# Mutating a minibinder against an IS200/IS605 family transposase

The starting design is a mostly helical, 76-residue minibinder that sits across a β-sheet and a neighbouring helix of its target, an IS200/IS605 family transposase from Cyanophyceae (possibly just one domain of it). All structures and binding outcomes here are computed predictions, with no experimental measurement behind them.

Target sequence: MASRKGSHSVFSIHLHLVFVTKYRRKAIIAPMLEQLHEIFASVCIKTKCRLIEFSGEVDHVHLLIDFHPDNNLSVLVGSLKSSSSRIIQKEFSEHLSTFYSKPVLWSSSYYVASTGGAPIERIKQYIQSQEVPKE

Starting binder: NEEEENEEYVMETLAAAVDGKEEEVTEKIEKMSSKQFKILKDKLEEIHKEEGIFELGKGVTKDEMIAIFEAMMSMQ

Co-folded model of the target and the binder:
């Protein structure tokens, strides 16, 4: 559990983010993941957030972010996607051209959810609540 | 009725995801009707809305949703 202290209170806001490659192409390679990690960490630092965990596969990445409540979520997501897309397209342009005819990386879709635990656990709790009659 | 059957199909997909059945989740999402897929998106919003932050980007496709579920099933 990661938390930040302010004044006389302690709070923690954790965001799970998933970005998917455009058309779900299997375009992500290991050196790209290494650079994505650095880019996402840097964007987080600049916005008073912290990248807690980062992982990825060939067609998507997952970020766990300690989110500072003074931030606008849309701006943070936009910064993460635009910065990574711009840099990765420049550094890996030849590689990406084998997957895309236009200079793209990310789908317009994404997943963001705040949670105290894993997103799948929240889904489990919801299913269980539907098995009990409501008042 | 058709509405209840559509919701049941979506709930079965969510249950498969909770159980880590990646192949079943993939197959079920691929086979969803447009109505079932809309219900899935609405359910995800309902599930996460109580903590106040949830977003799913506009125009999410079935393939992209499958990748999102793979990520969720692999998370701690």

Binder helices 1 and 3 flank the target helix carrying Ile123, Tyr126 and Ile127. A short binder strand pairs with the target's backbone around Tyr110 and Val112, while helix 4 lies across the sheet and reaches target Arg24. Each design below makes one mutation in the running best, which is initially this starting binder.

## The helical contacts

A15V enlarges a helix 1 alanine that only grazes target Ile127. Predicted binding is about the same, so the mutation is not kept. Valine rests more fully against Ile127, and binder Val18 picks up target Ile120, but this extra nonpolar contact apparently adds little.

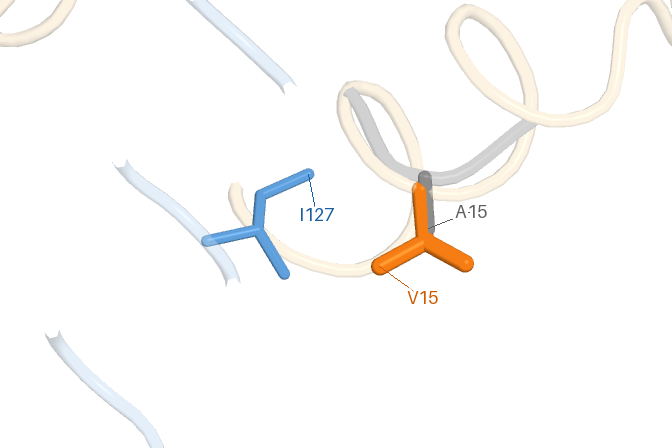
A15V beside target Ile127, with the old side chain in gray, the new one in orange and the target residue in blue. Each close-up shows one of several predicted models, with close polar atoms joined by dashes; the text goes by what most predictions agree on, which may be fewer bonds.

A67Y puts an aromatic ring on helix 4, where alanine sits against target Val20, Arg24 and His60. The design comes out far behind in the prediction and is dropped. It cannot be placed reliably on the target, so there are no new contacts to interpret. Most likely, a space that suits a methyl group cannot hold tyrosine.

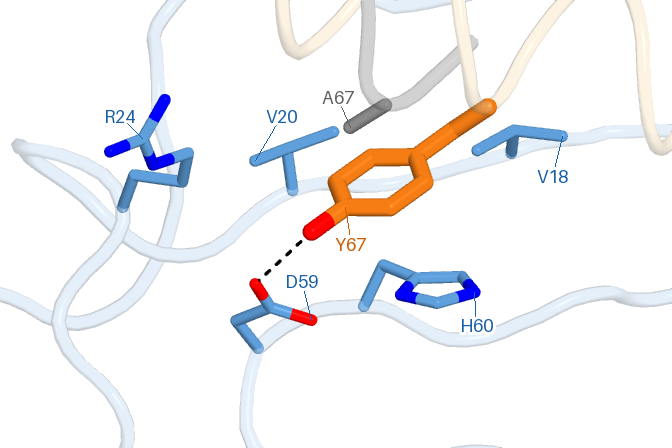
A67Y with target Val18, Val20, Arg24, Asp59 and His60.

E46M replaces a helix 3 glutamate that lies against target Tyr126 and hydrogen-bonds to it. The prediction is essentially unchanged, and glutamate stays. Methionine still touches the tyrosine without the hydrogen bond, suggesting that the bond is dispensable or that nonpolar contact makes up for it.

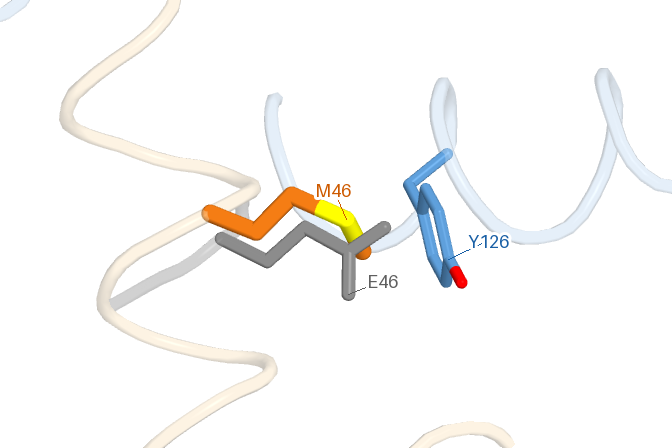
E46M next to target Tyr126.

## The paired strand and its surroundings

E55D shortens a residue in the binder's strand. The glutamate touches and hydrogen-bonds to target Tyr110, while its backbone pairs with target Val112. This design is predicted to bind more weakly and is set aside. Asp55 still touches Tyr110, but its backbone now pairs with that residue, and binder Ile53 pairs with Val112. Binder Glu46 also loses target Tyr126, and binder His48 loses its hydrogen bond to target Tyr111. The strand seems to have slipped into a less favorable register, even though the charge is conserved.

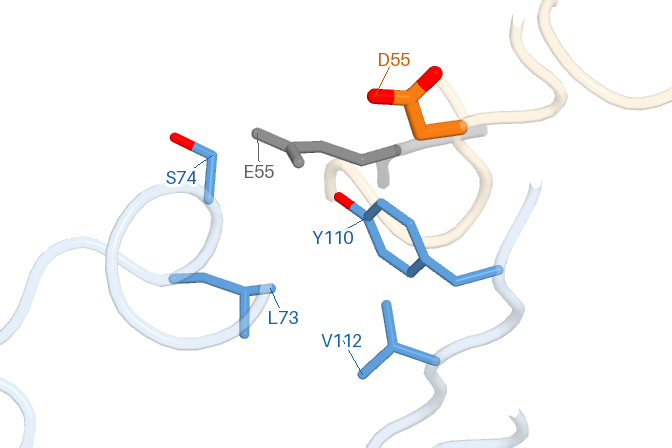
E55D with target Leu73, Ser74, Tyr110 and Val112.

H48M changes a helix 3 histidine that hydrogen-bonds to target Tyr111 and contacts it along with Ala113, Pro119 and Arg122. The design comes out level with the running best and is not adopted. Methionine leans toward target Pro119, Arg122 and Ile123, and binder Val18 and Met73 gain target Ile120. Meanwhile, binder Glu46 and Met72 lose target Tyr126 and Ile123, respectively, so gains and losses may cancel.

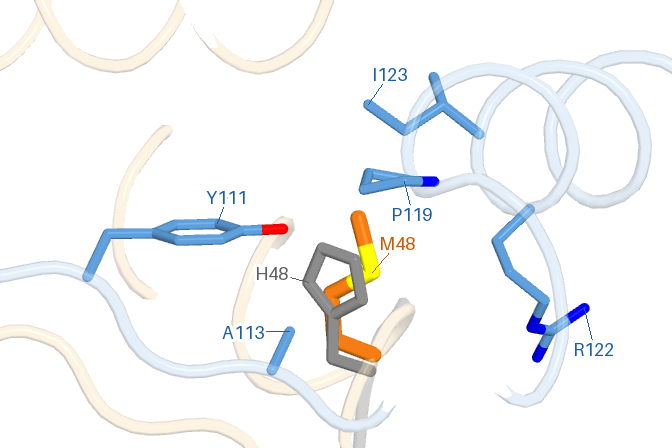
H48M among target Tyr111, Ala113, Pro119, Arg122 and Ile123.

G57F adds a side chain just past the strand, where glycine makes a backbone hydrogen bond with target Tyr110. The mutation is predicted to diminish binding, so glycine remains. Phenylalanine only brushes target Ser109, and the backbone bond is gone. Binder Leu56 gains contacts with target Ser109 and Tyr110, but binder His48 and Ile53 lose some of theirs. Disturbed pairing at the end of the strand is a plausible cause.

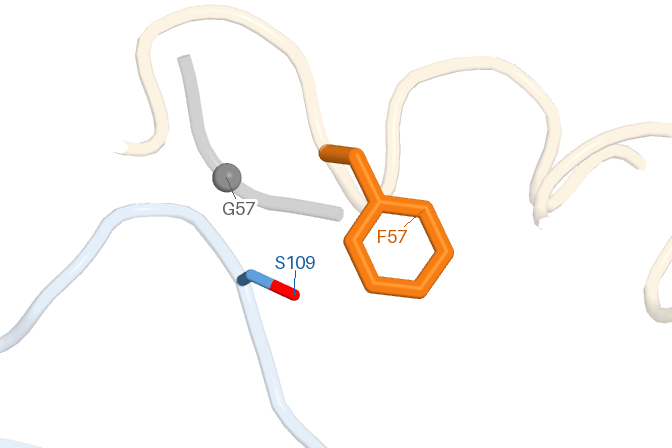
G57F near target Ser109, with the old binder laid onto the new pose.

K58Y alters the next loop residue, a lysine in glancing contact with target Ser108 and Ser109. Predicted binding holds steady, and the running best is unchanged. Tyrosine skims the same serines, probably too far out for its ring to be buried.

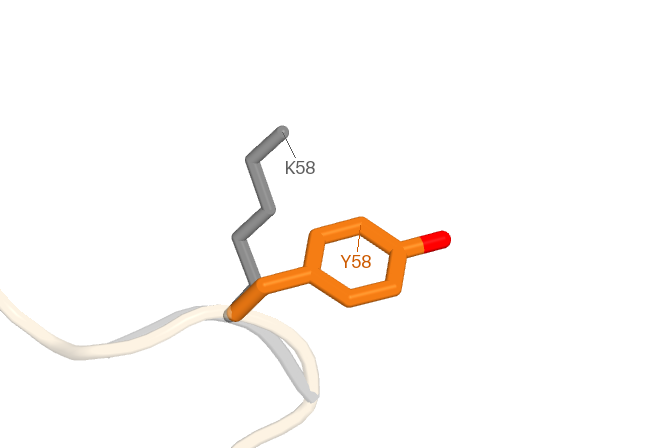
K58Y, with no target residue near enough to draw.

E46V puts a short, branched side chain in place of the glutamate that hydrogen-bonds to target Tyr126. It comes out neither ahead nor behind in the prediction and is not kept. Valine hardly reaches the tyrosine. Taken with E46M, this suggests that neither the hydrogen bond nor close contact from this position matters much.

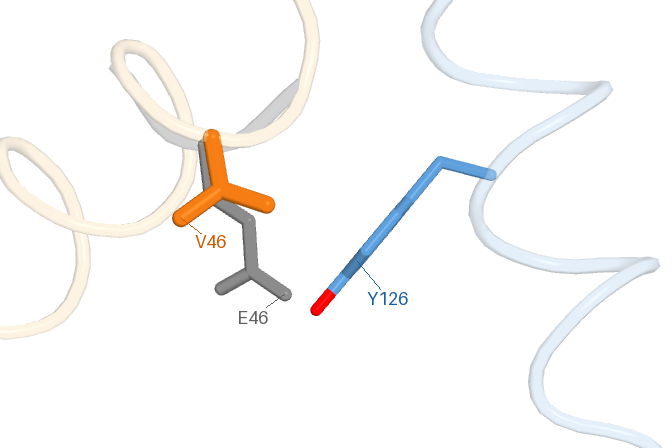
E46V next to target Tyr126.

G57W places tryptophan at the glycine whose backbone pairs with target Tyr110. The design is predicted to bind about as tightly as the running best, which stays. Tryptophan preserves the backbone bond and lies against target Ser108 and Ser109. Since this larger residue is tolerated, bulk alone cannot explain G57F. Whether the backbone pairing survives fits both results better.

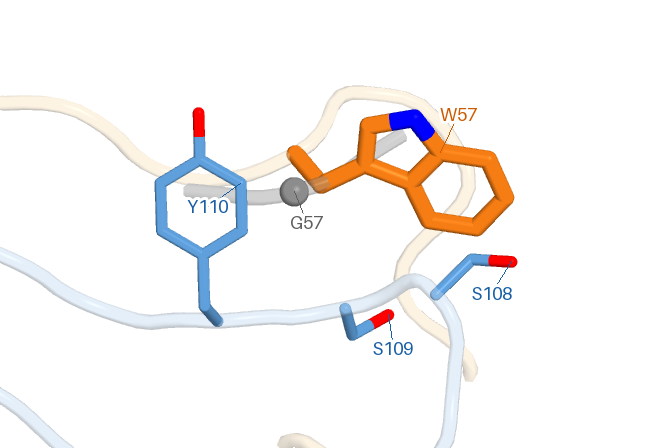
G57W with target Ser108, Ser109 and Tyr110.

F54Y adds a hydroxyl to the strand phenylalanine resting on target Tyr111. The design comes out ahead in the prediction and becomes the running best. Tyr54 keeps the same partner, while binder Ile53 gains contact with target Phe67 and binder Glu55 with target Val112. No hydrogen bond from the new hydroxyl to the target is apparent, so the benefit may come from a better-seated strand.

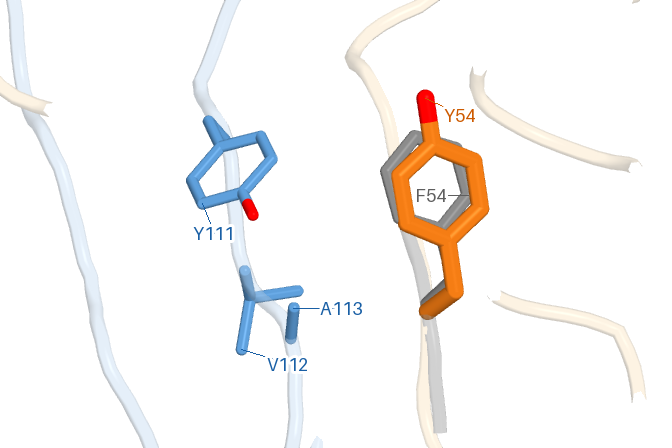
F54Y with target Tyr111, Val112 and Ala113.

K58G, made with F54Y in place, removes a loop side chain that just reaches target Ser109. The prediction hardly moves, and lysine is retained. Glycine has no consistent contact with the target, which, together with K58Y, points to a peripheral position.

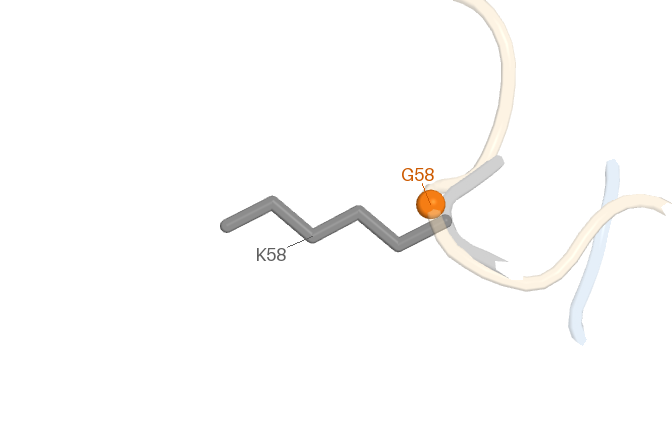
K58G, with no target residue close enough to show.

## Around the target's helix and the face of its sheet

M72F changes a helix 4 methionine lodged among target Tyr111, Pro119 and Ile123. This mutation is predicted to boost binding and is carried forward with F54Y. Phenylalanine touches the same residues, so the partners alone do not explain the gain. A flat, less flexible ring may fill the space between the target's sheet and helix better.

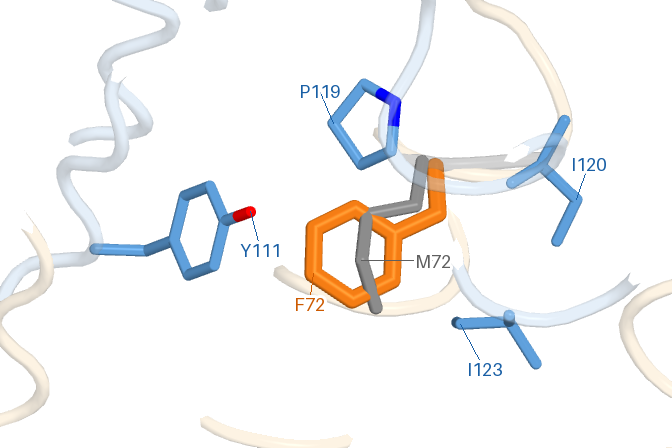
M72F among target Tyr111, Pro119, Ile120 and Ile123.

L14E introduces a charge on helix 1, where leucine nestles against target Ile123, Tyr126 and Ile127. The design is predicted to bind far more weakly and is discarded. Glu14 finds no lasting partner on the target, and the binder shifts. Its Met11 loses target Tyr126, Ile127 and Gln130, while its Val25 and Lys28 move onto Ile127. The likely reason is the cost of stripping water from a carboxylate to bury it on a nonpolar patch.

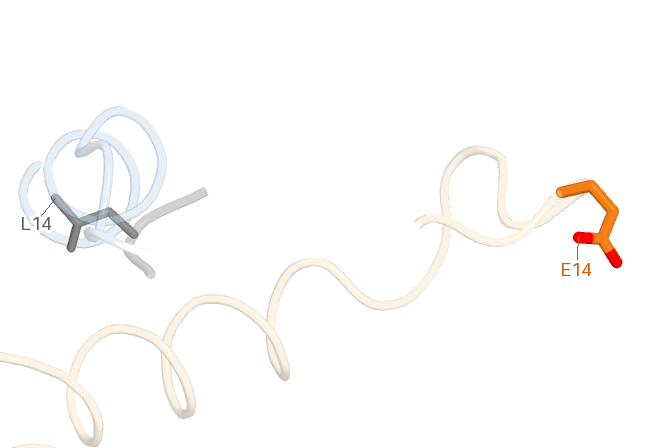
L14E, with the old binder laid onto the new pose and no target residue close enough to draw.

E70L removes a helix 4 glutamate that forms a salt bridge with target Arg24 but also sits near the negative charge of target Asp59. Predicted binding is much the same, so the mutation is left out. Leucine makes only light contact with target Arg24 and His60. Losing an attraction and a repulsion together may leave little net effect.

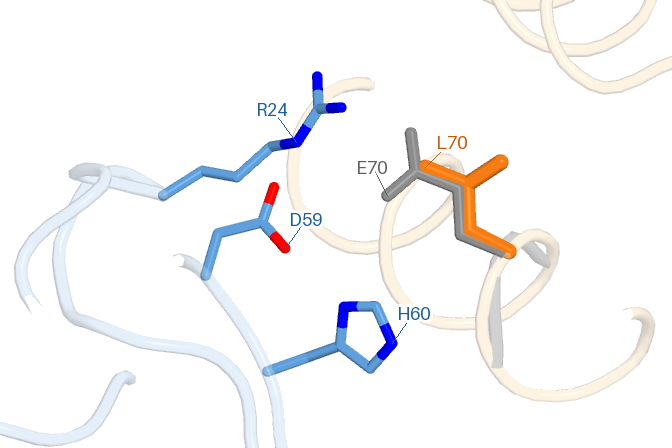
E70L with target Arg24, Asp59 and His60.

L44F enlarges a helix 3 leucine that scarcely meets target Ile123. The design ties with the running best in the prediction and goes no further. Phenylalanine just grazes target Tyr111, and binder Ile47 loses its contact with Ile123. The added bulk appears to find no useful space to fill.

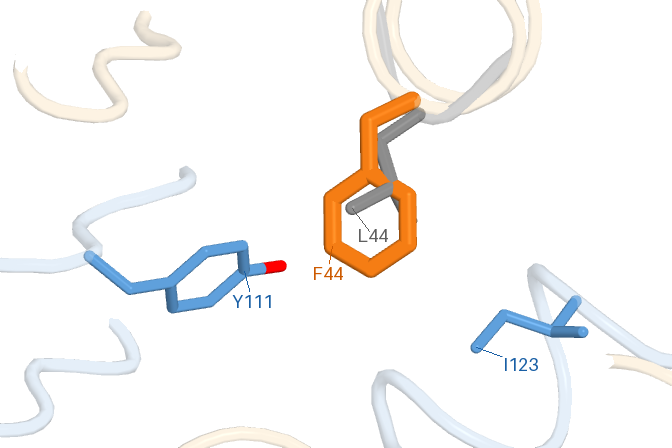
L44F with target Tyr111 and Ile123.

E64D shortens a helix 4 glutamate that touches target Val20 and Ser107 and hydrogen-bonds to target Ser107 and Ser109. The design is predicted to bind more tightly, so E64D joins F54Y and M72F. Aspartate keeps only the hydrogen bond to Ser107. Elsewhere, the backbone of binder Gly57 now bonds to Ser109, binder Glu55 settles against target Tyr110, and binder Glu70 loses its salt bridge with target Arg24. Perhaps the shorter acid lets the strand and its following loop fit more closely, outweighing the lost contacts.

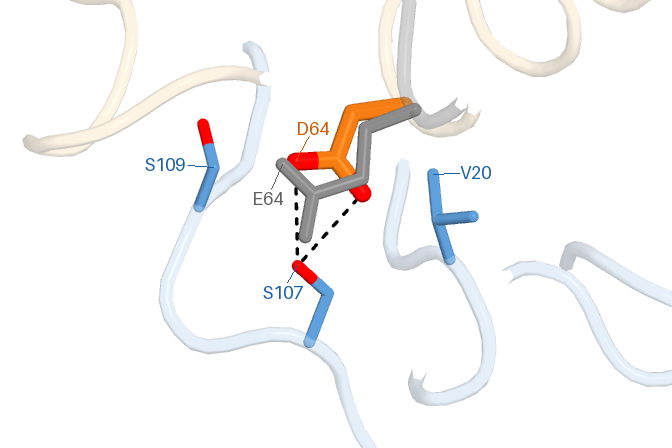
E64D with target Val20, Ser107 and Ser109.

H48F swaps in a nonpolar ring for the histidine, which now touches and hydrogen-bonds to target Tyr111 alone. There is no clear change in predicted binding, and histidine stays. Phenylalanine reaches target Tyr111, Pro119, Arg122 and Ile123 but cannot make the hydrogen bond. The binder backbone gains a bond from Ile47 to target Arg122 and loses one from Gly52 to target Ser114. As with H48M, this looks like an even trade.

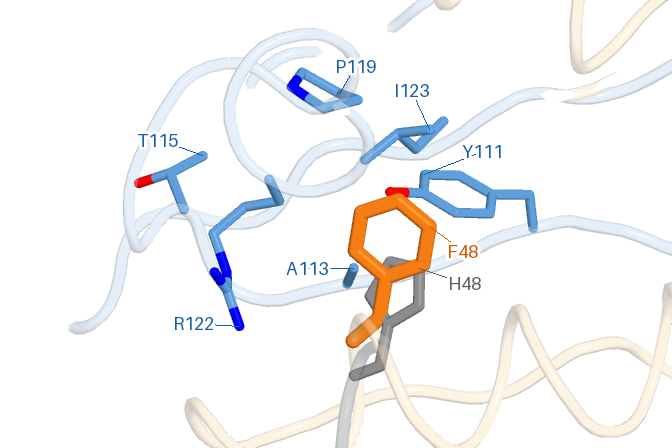
H48F among target Tyr111, Ala113, Thr115, Pro119, Arg122 and Ile123.

E70L returns in a setting where the glutamate is still near target Asp59 but no longer bridges to target Arg24. The design again comes out level in the prediction and is not kept. Leucine only brushes target Arg24 and His60. Removing the charge brings no gain even with no salt bridge to lose, so the repulsion from Asp59 is probably minor.

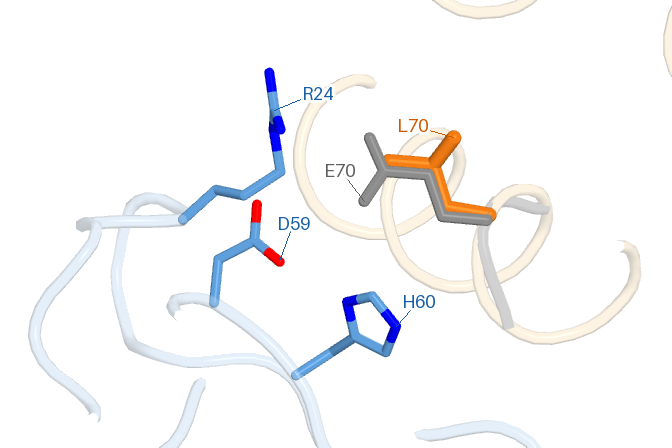
E70L in the E64D background, with target Arg24, Asp59 and His60.

## The whole interface

The best design overall carries F54Y/E64D/M72F. It comes out far ahead of the starting design in the prediction, with a confidently modelled interface.

Final binder: NEEEENEEYVMETLAAAVDGKEEEVTEKIEKMSSKQFKILKDKLEEIHKEEGIYELGKGVTKDDMIAIFEAFMSMQ

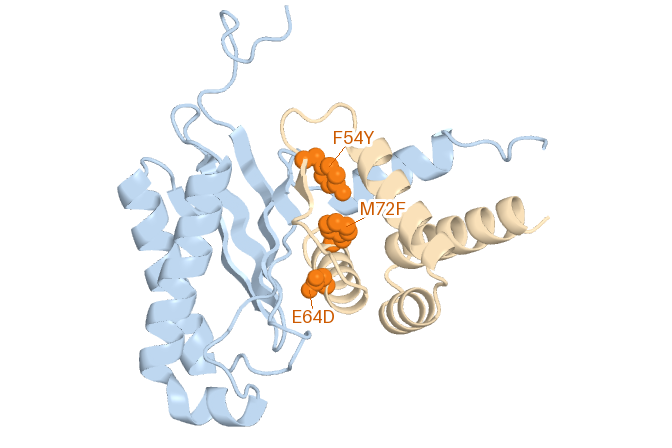
The final complex, with the target in pale blue, the binder in pale orange and the F54Y/E64D/M72F side chains as orange spheres.

Against this target, the predictions favor nonpolar cover for its helix. Binder Met11, Leu14, Val18 and Ile47 surround the patch formed by target Ile123, Tyr126 and Ile127, although only Leu14 is tested by mutation. Where that helix meets target Tyr111, phenylalanine is favored over methionine at binder position 72.

They also favor a strand held in register, with the backbones of binder Ile53, Glu55 and Gly57 paired to target Ser114, Val112 and Tyr110, and a tyrosine at binder position 54. On helix 4, the preferred residues are a short acid at 64, facing target Ser107, and a small side chain at 67. Binder positions 15, 44, 46, 48, 58 and 70 accept the substitutions tried without a predicted gain.

The changes to avoid, according to the predictions, are a buried charge at binder position 14, a bulky ring at 67, and mutations that disturb the strand's backbone pairing, even one as conservative as E55D.